Nanobody design against a CdiI immunity protein domain

The target is a CdiI immunity protein domain-containing protein from Eubacteriales, possibly just one domain of it. The site is a largely helical surface, edged by a loop, where hydrophobic side chains lie beside acidic ones.

Target sequence: MDESVQVKSIFNDFYVLFNANKGVLALYDKYKDSNLFMALIGNLDLAVESDANMIMKETYAFYKRYADRELSDEDWDAAVEDFKRINNAWDNQWCKEHMLELLGILEAQEKERKSKQVA

Starting nanobody (VHH): EVQLVESGGGLVQPGGSLRLSCAASGRYFYVYYYGWFRQAPGKGRELVASINGKSGRTYYPDSVEGRFTISRDNAKRMVYLQMNSLRAEDTAVYYCAALARPPGEPLRMYWGQGTQVTVSS

This is the structural model for those sequences.
């Protein structure tokens, strides 16, 4: 599975149903194997009580900034600082949990890229 | 351990009503959502009702809105689905589900065994 395509699909589908006041649990069978999706449907009361659309815009932008490219040491340092800044700014467990999953996706992508490279 | 057991399914005529019950047992822990899903032969499983564990806010897809009502009794650890104005297309196995995170375990969906609802045309 192309992880970047799945992340985009999860964000789009969640955004549409969440903003239409439709049950996001309808997506369960499609995305149940995604830790990112499970983080988004956990703590939903905290999403409802926040600027969820602004949070998702920022967290998806964070993912897109670092996904699908080679990350230098400086890029990775910047990603960690962005991660801390976003989580501190929102101070919201719903934000923190799906940000952790996005960071984990970036880490796994980079480990896979390095393991396939020929020195 | 969380266990969910459905009851109340059966055979009913079109236009009739049924009330499904779901008994939760095992260790108490916070439940994010209770839901009812159904699966007809040869079709995918679909959500037909959910209730938020904290707020009590409910959701129904258009296919059942106005006919189905989810409710809960937290003291008895019961979840209910009242189904009115039943149609042949409502024929399916109905599953109770709970989205929860027991202590020391990841967030996951817990499922009952299912109860058959048959609407005879």
């Amino acid at each position: 599975m192309d992880e970047s395509v799945q992340v985009k699909s999860i964000f789009n589908d969640f955004y549409v149903l969440f903003n239409a006041n439709k049950g996001v649990l309808a997506l369960y069978d499609k995305y149940k194997d995604s830790n990112l999706f499970m983080a988004l449907i956990g703590n939903l009361d905290l999403a409802v009580e926040s600027d969820a659309n602004m949070i998702m815009k920022e967290t998806y932008a964070f993912y897109k900034r670092y996904a699908d490219r080679e990350l230098s040491d400086e890029d990775w340092d910047a990603a960690v600082e962005d991660f801390k800044r976003i989580n501190n700014a929102w101070d919201n467990q719903w934000c923190k949990e799906h940000m952790l999953e996005l960071l984990g996706i970036l880490e796994a992508q980079e480990k896979e890229r390095k393991s396939k490279q020929v020195a | 351990e969380v266990q969910l057991v459905e009851s109340g399914g059966g055979l009913v005529q079109p236009g009739g009503s049924l009330r499904l019950s779901c008994a939760a047992s095992g260790r108490y822990f916070y439940v994010y959502y209770y839901g009812w899903f159904r699966q007809a032969p040869g079709k995918g499983r679909e959500l037909v009702a959910s209730i938020n564990g904290k707020s009590g806010r409910t959701y129904y897809p258009d296919s059942v809105e106005g006919r189905f009502t989810i409710s809960r009794d937290n003291a008895k650890r019961m979840v209910y689905l009242q189904m009115n104005s039943l149609r042949a297309e409502d024929t399916a196995v109905y599953y109770c589900a709970a989205l929860a995170r027991p202590p020391g375990e990841p967030l996951r969906m817990y499922w009952g065994q299912g109860t058959q609802v048959t609407v005879s045309s």

Numbering is sequential along each chain, with no antibody scheme, and every mutation is in the binder. Nothing here is measured in a laboratory: the structures are predicted, and each effect is judged from the computed interface.

Mutant 1. p.Leu99Trp replaces a CDR3 leucine that rests against target Ile41. Our model suggests that it greatly hinders recognition of the target. No reliable bound arrangement emerges, perhaps because the indole is too bulky for the space. The starting design remains the running best.

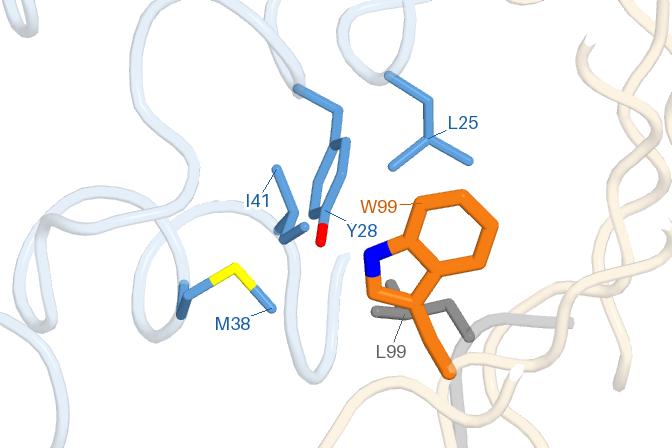
p.Leu99Trp near target Leu25, Tyr28, Met38 and Ile41, with the old side chain gray, the new one orange and target residues blue. Each close-up shows one of several predicted models, with close polar atoms joined by dashes; some don't hold up in repeat predictions, and the text doesn't count them.

Mutant 2. p.Tyr32Ser removes a CDR1 ring lying against target Gly42 and Asn43, while p.Leu99Ile reshapes the contact with target Ile41. The result is a far worse predicted binder. The model cannot place it reliably; lost ring surface or the new β-branch could each be responsible.

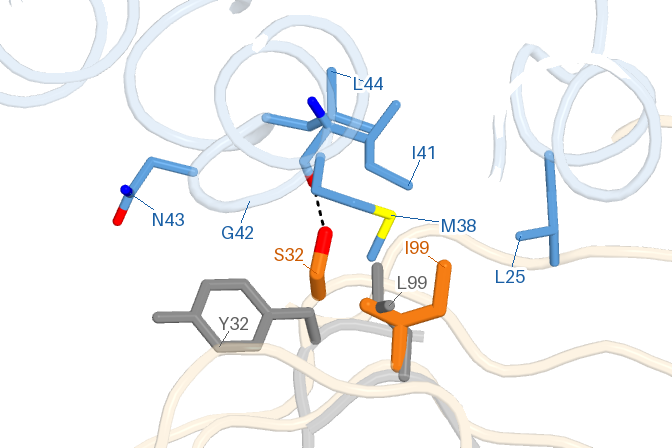
p.Leu99Ile and p.Tyr32Ser near target Ile41, Gly42 and Asn43.

Mutant 3. p.Asn52Thr changes a CDR2 residue that hydrogen-bonds to target Asp45. The predicted direction of binding is upward, and this becomes the running best. Threonine keeps the bond and also nestles against Asp45. Binder Ser55 gains hydrogen bonds to that aspartate and binder Arg57 reaches target Val48, though binder Lys54 loses its packing. The compact hydroxyl side chain probably seats the loop better.

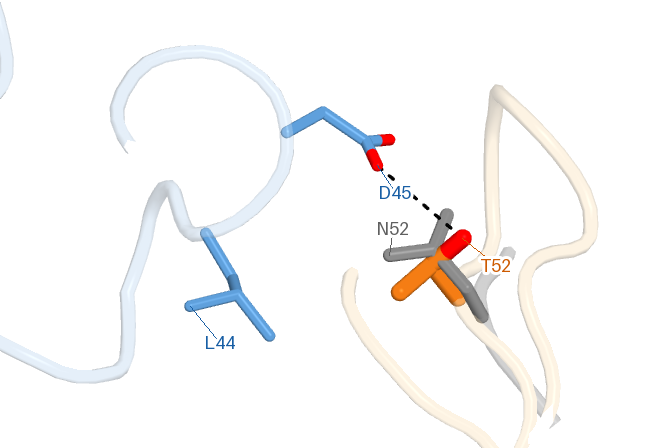
p.Asn52Thr beside target Leu44 and Asp45.

Mutant 4. p.Arg57Lys and p.Tyr59Leu both alter CDR2. The arginine pairs with target Asp45 and touches Val48; the tyrosine covers target Asn21, Lys22, Gly23 and Leu44. Think of the pair as a large downgrade to predicted binding. Lysine loses the salt bridge and leucine retains only Asn21 and Gly23, so both losses may contribute.

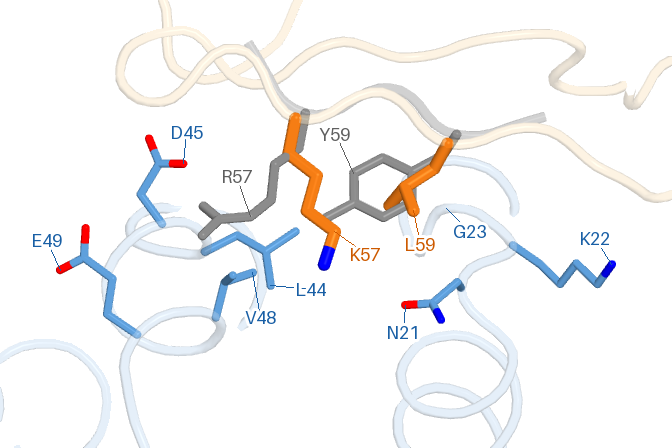
p.Tyr59Leu and p.Arg57Lys near target Asn21, Gly23, Leu44 and Asp45.

Mutant 5. p.Ser50Tyr enlarges a CDR2 residue that grazes target Gly23 and Leu25, and p.Met109Leu alters a CDR3 contact with target Leu25 and Tyr28. With both, the modelled binder holds the target much less firmly. The tyrosine contacts target Gly23, Leu25 and Leu44 and bonds to the Val24 backbone, but the leucine leaves Leu25, and binder Tyr59 and Glu65 lose target Lys22. The added bulk may displace its neighbours.

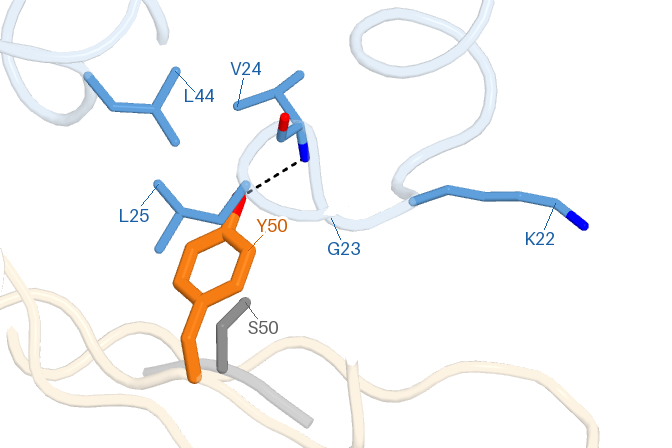
p.Ser50Tyr near target Gly23, Val24, Leu25 and Leu44.

Mutant 6. p.Tyr28Asp changes a CDR1 residue with no lasting target contact, and p.Ser55Lys replaces a CDR2 serine hydrogen-bonded to target Asp45. Our model suggests that the pair enhances recognition, and both enter the running best. Binder Asp28 stays off the interface. Lys55 keeps the backbone bond to Asp45 and forms a salt bridge with target Glu49, as binder Arg57 now does too. Charge complementarity is the likely reason, although neither mutation is tested alone.

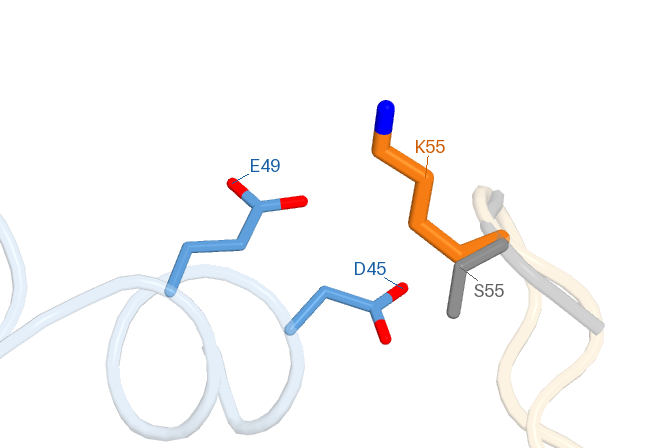
p.Ser55Lys beside target Asp45 and Glu49.

Mutant 7. p.Arg57Lys, now alone, replaces the arginine that bridges target Asp45 and Glu49 and leans on Val48. This gives a worse predicted binder. Lysine keeps only Glu49, which suggests that positive charge is not enough: the broad guanidinium group can span both acids.

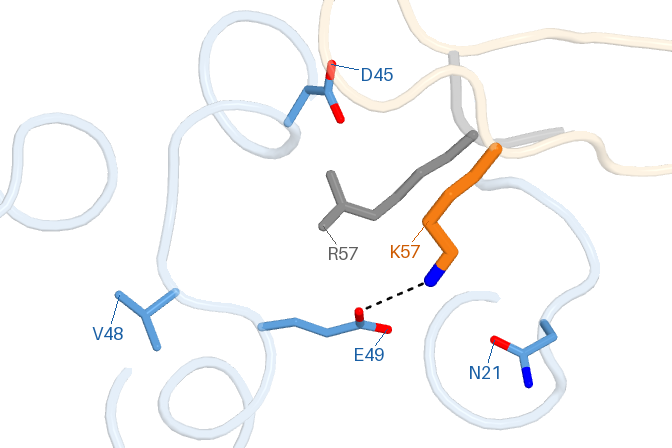
p.Arg57Lys near target Asp45, Val48 and Glu49.

Mutant 8. p.Thr52Ile replaces the threonine that sits against target Leu44 and Asp45 and hydrogen-bonds to the latter. Predicted binding moves downward. Isoleucine touches only Leu44, and binder Lys55 and Arg57 also lose Asp45. The small polar residue apparently organizes the loop around this aspartate.

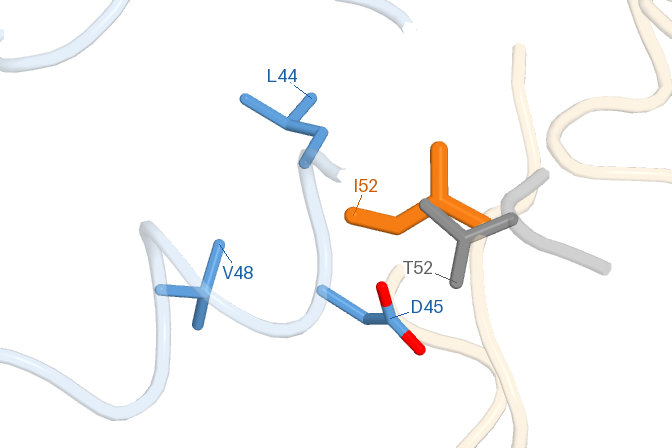
p.Thr52Ile near target Leu44, Asp45 and Val48.

Mutant 9. p.Thr52Trp changes the same contact with target Leu44 and Asp45, while p.Tyr59Leu removes the ring over target Asn21, Gly23 and Leu44. Think of this as a major downgrade in modelled binding. Tryptophan keeps only Leu44, leucine no longer reaches it, and binder Lys55 loses both target acids. The indole plausibly pushes CDR2 away.

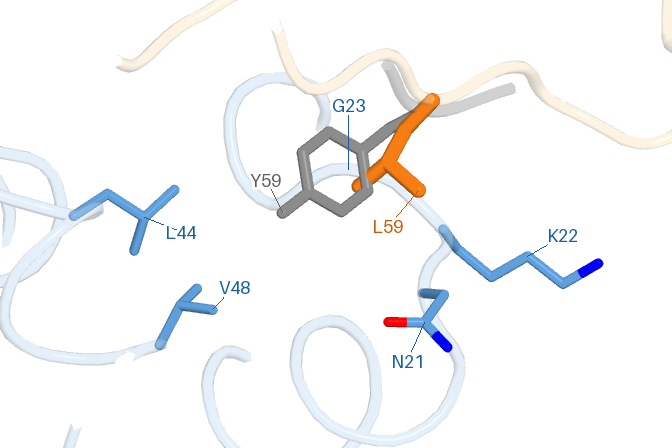
p.Tyr59Leu near target Asn21, Gly23 and Leu44.

Mutant 10. p.Tyr33Val shrinks a CDR1 residue that contacts target Leu25, Ile41 and Leu44 and bonds to the Ile41 backbone; p.Thr52Lys replaces the partner of target Leu44 and Asp45. With these, the binder is predicted to grip much less firmly. Valine retains only Leu25, and lysine merely brushes target Val48. Binder Arg101 gains a salt bridge to target Glu97, but binder Lys55 and Arg57 again lose Asp45, a likely cost.

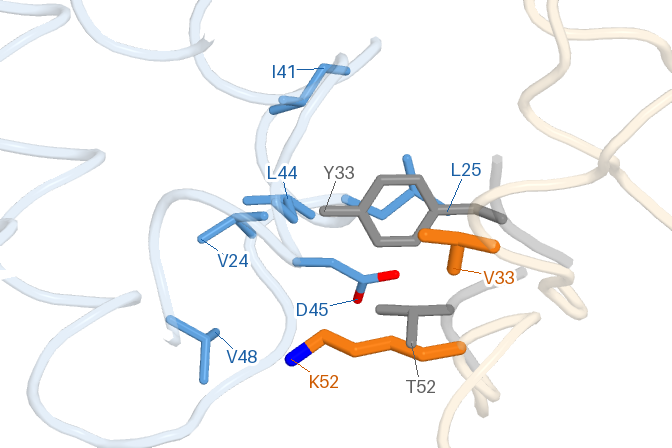
p.Tyr33Val and p.Thr52Lys near target Leu25, Ile41, Leu44 and Asp45.

Mutant 11. p.Ser50Trp enlarges the residue skimming target Gly23 and Leu25, and p.Leu99Glu puts a charge at the contact with target Ile41. Our model suggests that they severely hinder recognition. No dependable complex forms; crowding or a carboxylate against a hydrophobic surface could explain it.

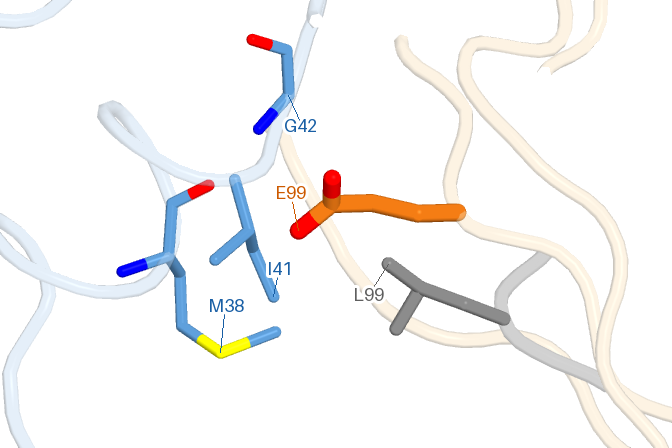
p.Leu99Glu near target Met38, Ile41 and Gly42.

Mutant 12. p.Thr52Arg and p.Arg57Ser replace two partners of target Asp45, the first also touching Leu44 and the second Val48 and Glu49. The model predicts a far worse binder. Arg52 forms a salt bridge with Asp45, and binder Tyr30 and Tyr32 gain hydrogen bonds, but Ser57 disengages and binder Lys55 loses its backbone bond. A relocated arginine seemingly cannot replace the original network.

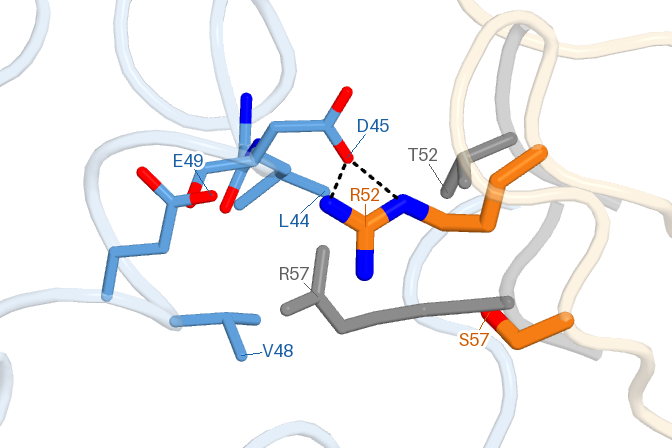
p.Thr52Arg and p.Arg57Ser near target Asp45, Val48 and Glu49.

Mutant 13. p.Gly35Tyr adds a ring where CDR1 just reaches target Leu25, and p.Leu99Ala trims the contact with target Ile41. Predicted binding goes sharply downward. The binder's placement becomes uncertain, possibly through crowding at one position, a cavity at the other, or both.

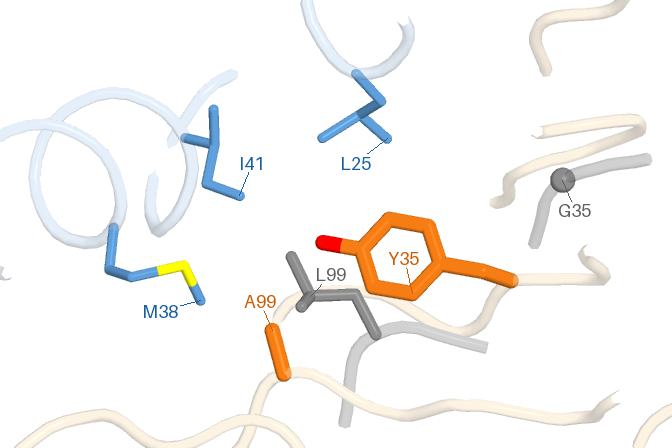
p.Leu99Ala and p.Gly35Tyr near target Leu25, Met38 and Ile41.

Mutant 14. p.Val31Ala shortens a CDR1 residue that makes no persistent contact, and p.Tyr33Asp removes the ring against target Leu25, Ile41 and Leu44, with its backbone hydrogen bond. Think of the pair as an upgrade to predicted binding; both join the running best. Ala31 remains clear of the target, and Asp33 only skims Ile41 and Leu44. The contacts do not explain the gain, and neither mutation can be credited alone.

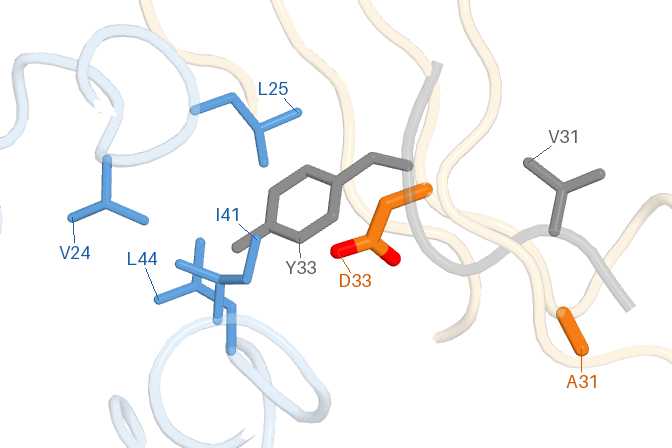
p.Tyr33Asp and p.Val31Ala with target Leu25, Ile41 and Leu44.

Mutant 15. p.Gly53Ile changes a CDR2 glycine in faint contact with target Asp45, and p.Tyr59Trp enlarges the ring over target Asn21, Gly23 and Leu44. With both, the modelled binder holds about as firmly, so the running best stands. Isoleucine makes no stable contact, while tryptophan adds target Lys22 and Val48. This may be offset by binder Thr52 leaving Leu44 and binder Lys54 losing its backbone bond to Asp45.

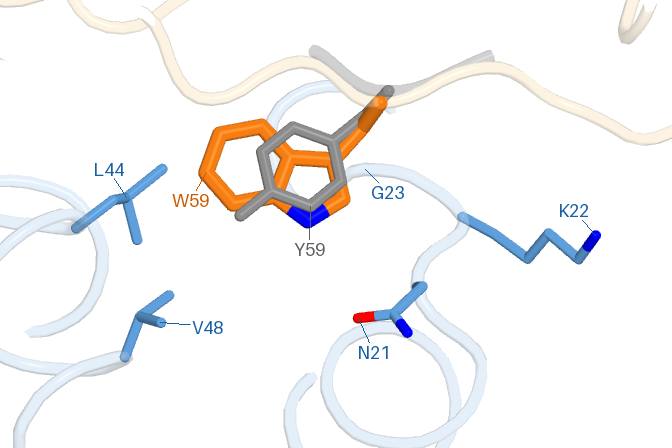
p.Tyr59Trp near target Asn21, Lys22, Gly23, Leu44 and Val48.

Mutant 16. p.Asp33Glu lengthens the residue skimming target Ile41 and Leu44, and p.Arg57Ser removes the arginine on target Asp45, Val48 and Glu49. Our model suggests that the pair hinders recognition. The binder docks differently, with glutamate bonding to the backbone of target Val24 and Leu25 and serine just reaching target Asn21. The missing salt bridges may permit this shift.

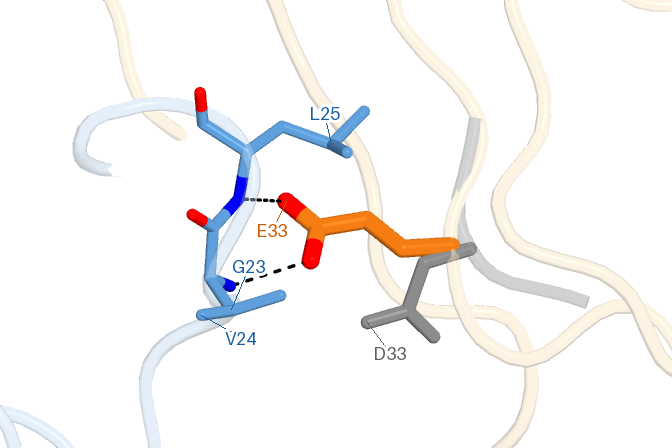
p.Asp33Glu near target Gly23, Val24 and Leu25, with the old binder laid onto the new pose.

Mutant 17. p.Arg101Asn replaces a CDR3 arginine paired with target Glu97. There is essentially no change in predicted binding, and the mutation is not kept. Asparagine loses the contact, suggesting that this salt bridge contributes little.

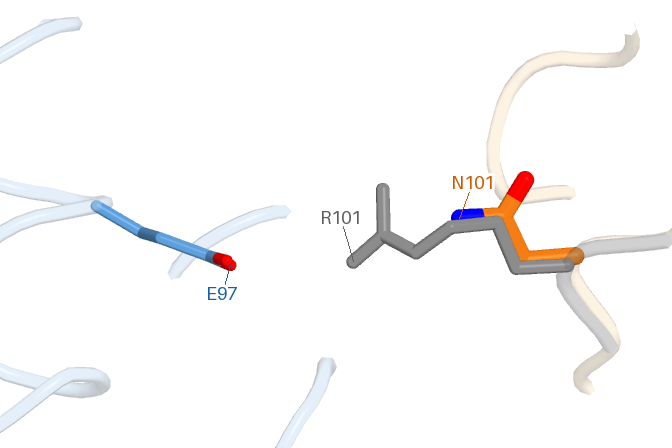
p.Arg101Asn near target Glu97.

Mutant 18. p.Asp33Met changes the light contact with target Ile41 and Leu44, while p.Arg57Phe replaces the arginine on target Asp45, Val48 and Glu49. The predicted direction of binding is downward. Methionine meets target Leu25 and Leu44, and phenylalanine covers the arginine's former partners without pairing with their charges. Binder Asp62 also loses target Lys22. Extra packing apparently does not repay the lost salt bridges.

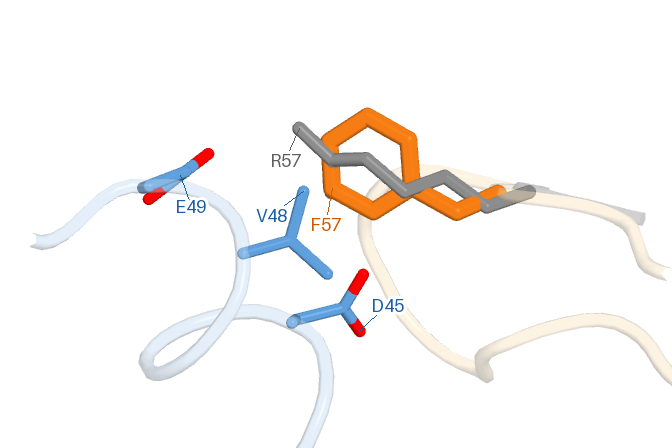
p.Arg57Phe near target Asp45, Val48 and Glu49.

The overall best is mutant 14, carrying p.Tyr28Asp, p.Val31Ala, p.Tyr33Asp, p.Asn52Thr and p.Ser55Lys. It is predicted to bind far better than the starting design, with a confidently modelled interface.

Final sequence: EVQLVESGGGLVQPGGSLRLSCAASGRDFYAYDYGWFRQAPGKGRELVASITGKKGRTYYPDSVEGRFTISRDNAKRMVYLQMNSLRAEDTAVYYCAALARPPGEPLRMYWGQGTQVTVSS

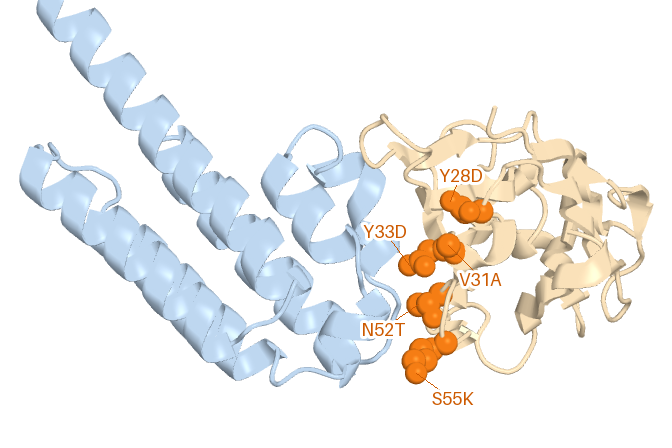
The final complex, with the target pale blue, the binder pale orange and side chains that differ from the start as orange spheres.

The predictions favor a CDR2 built around target Asp45 and Glu49: a small hydrogen-bonding threonine at binder position 52, lysine at 55 and arginine at 57. An aromatic ring at 59 appears to suit target Asn21, Gly23 and Leu44.

They also favor keeping binder Leu99 against target Ile41, although only tryptophan is tried there alone. Binder Phe37, Leu47, Leu107, Met109 and Trp111 cover the hydrophobic surface around target Leu25, Tyr28 and Met38. Framework Arg45 pairs with target Asp29, and framework Asp62 and Glu65 with target Lys22; these contacts are modelled but not individually tested. Binder position 33 need not be aromatic, and Arg101 looks dispensable.

The predictions argue against larger residues at binder position 52, replacing Arg57 and, from paired mutations only, leucine at 59 or bulky rings at 35 and 50. New contacts are of little predicted value when they cost the network around target Asp45.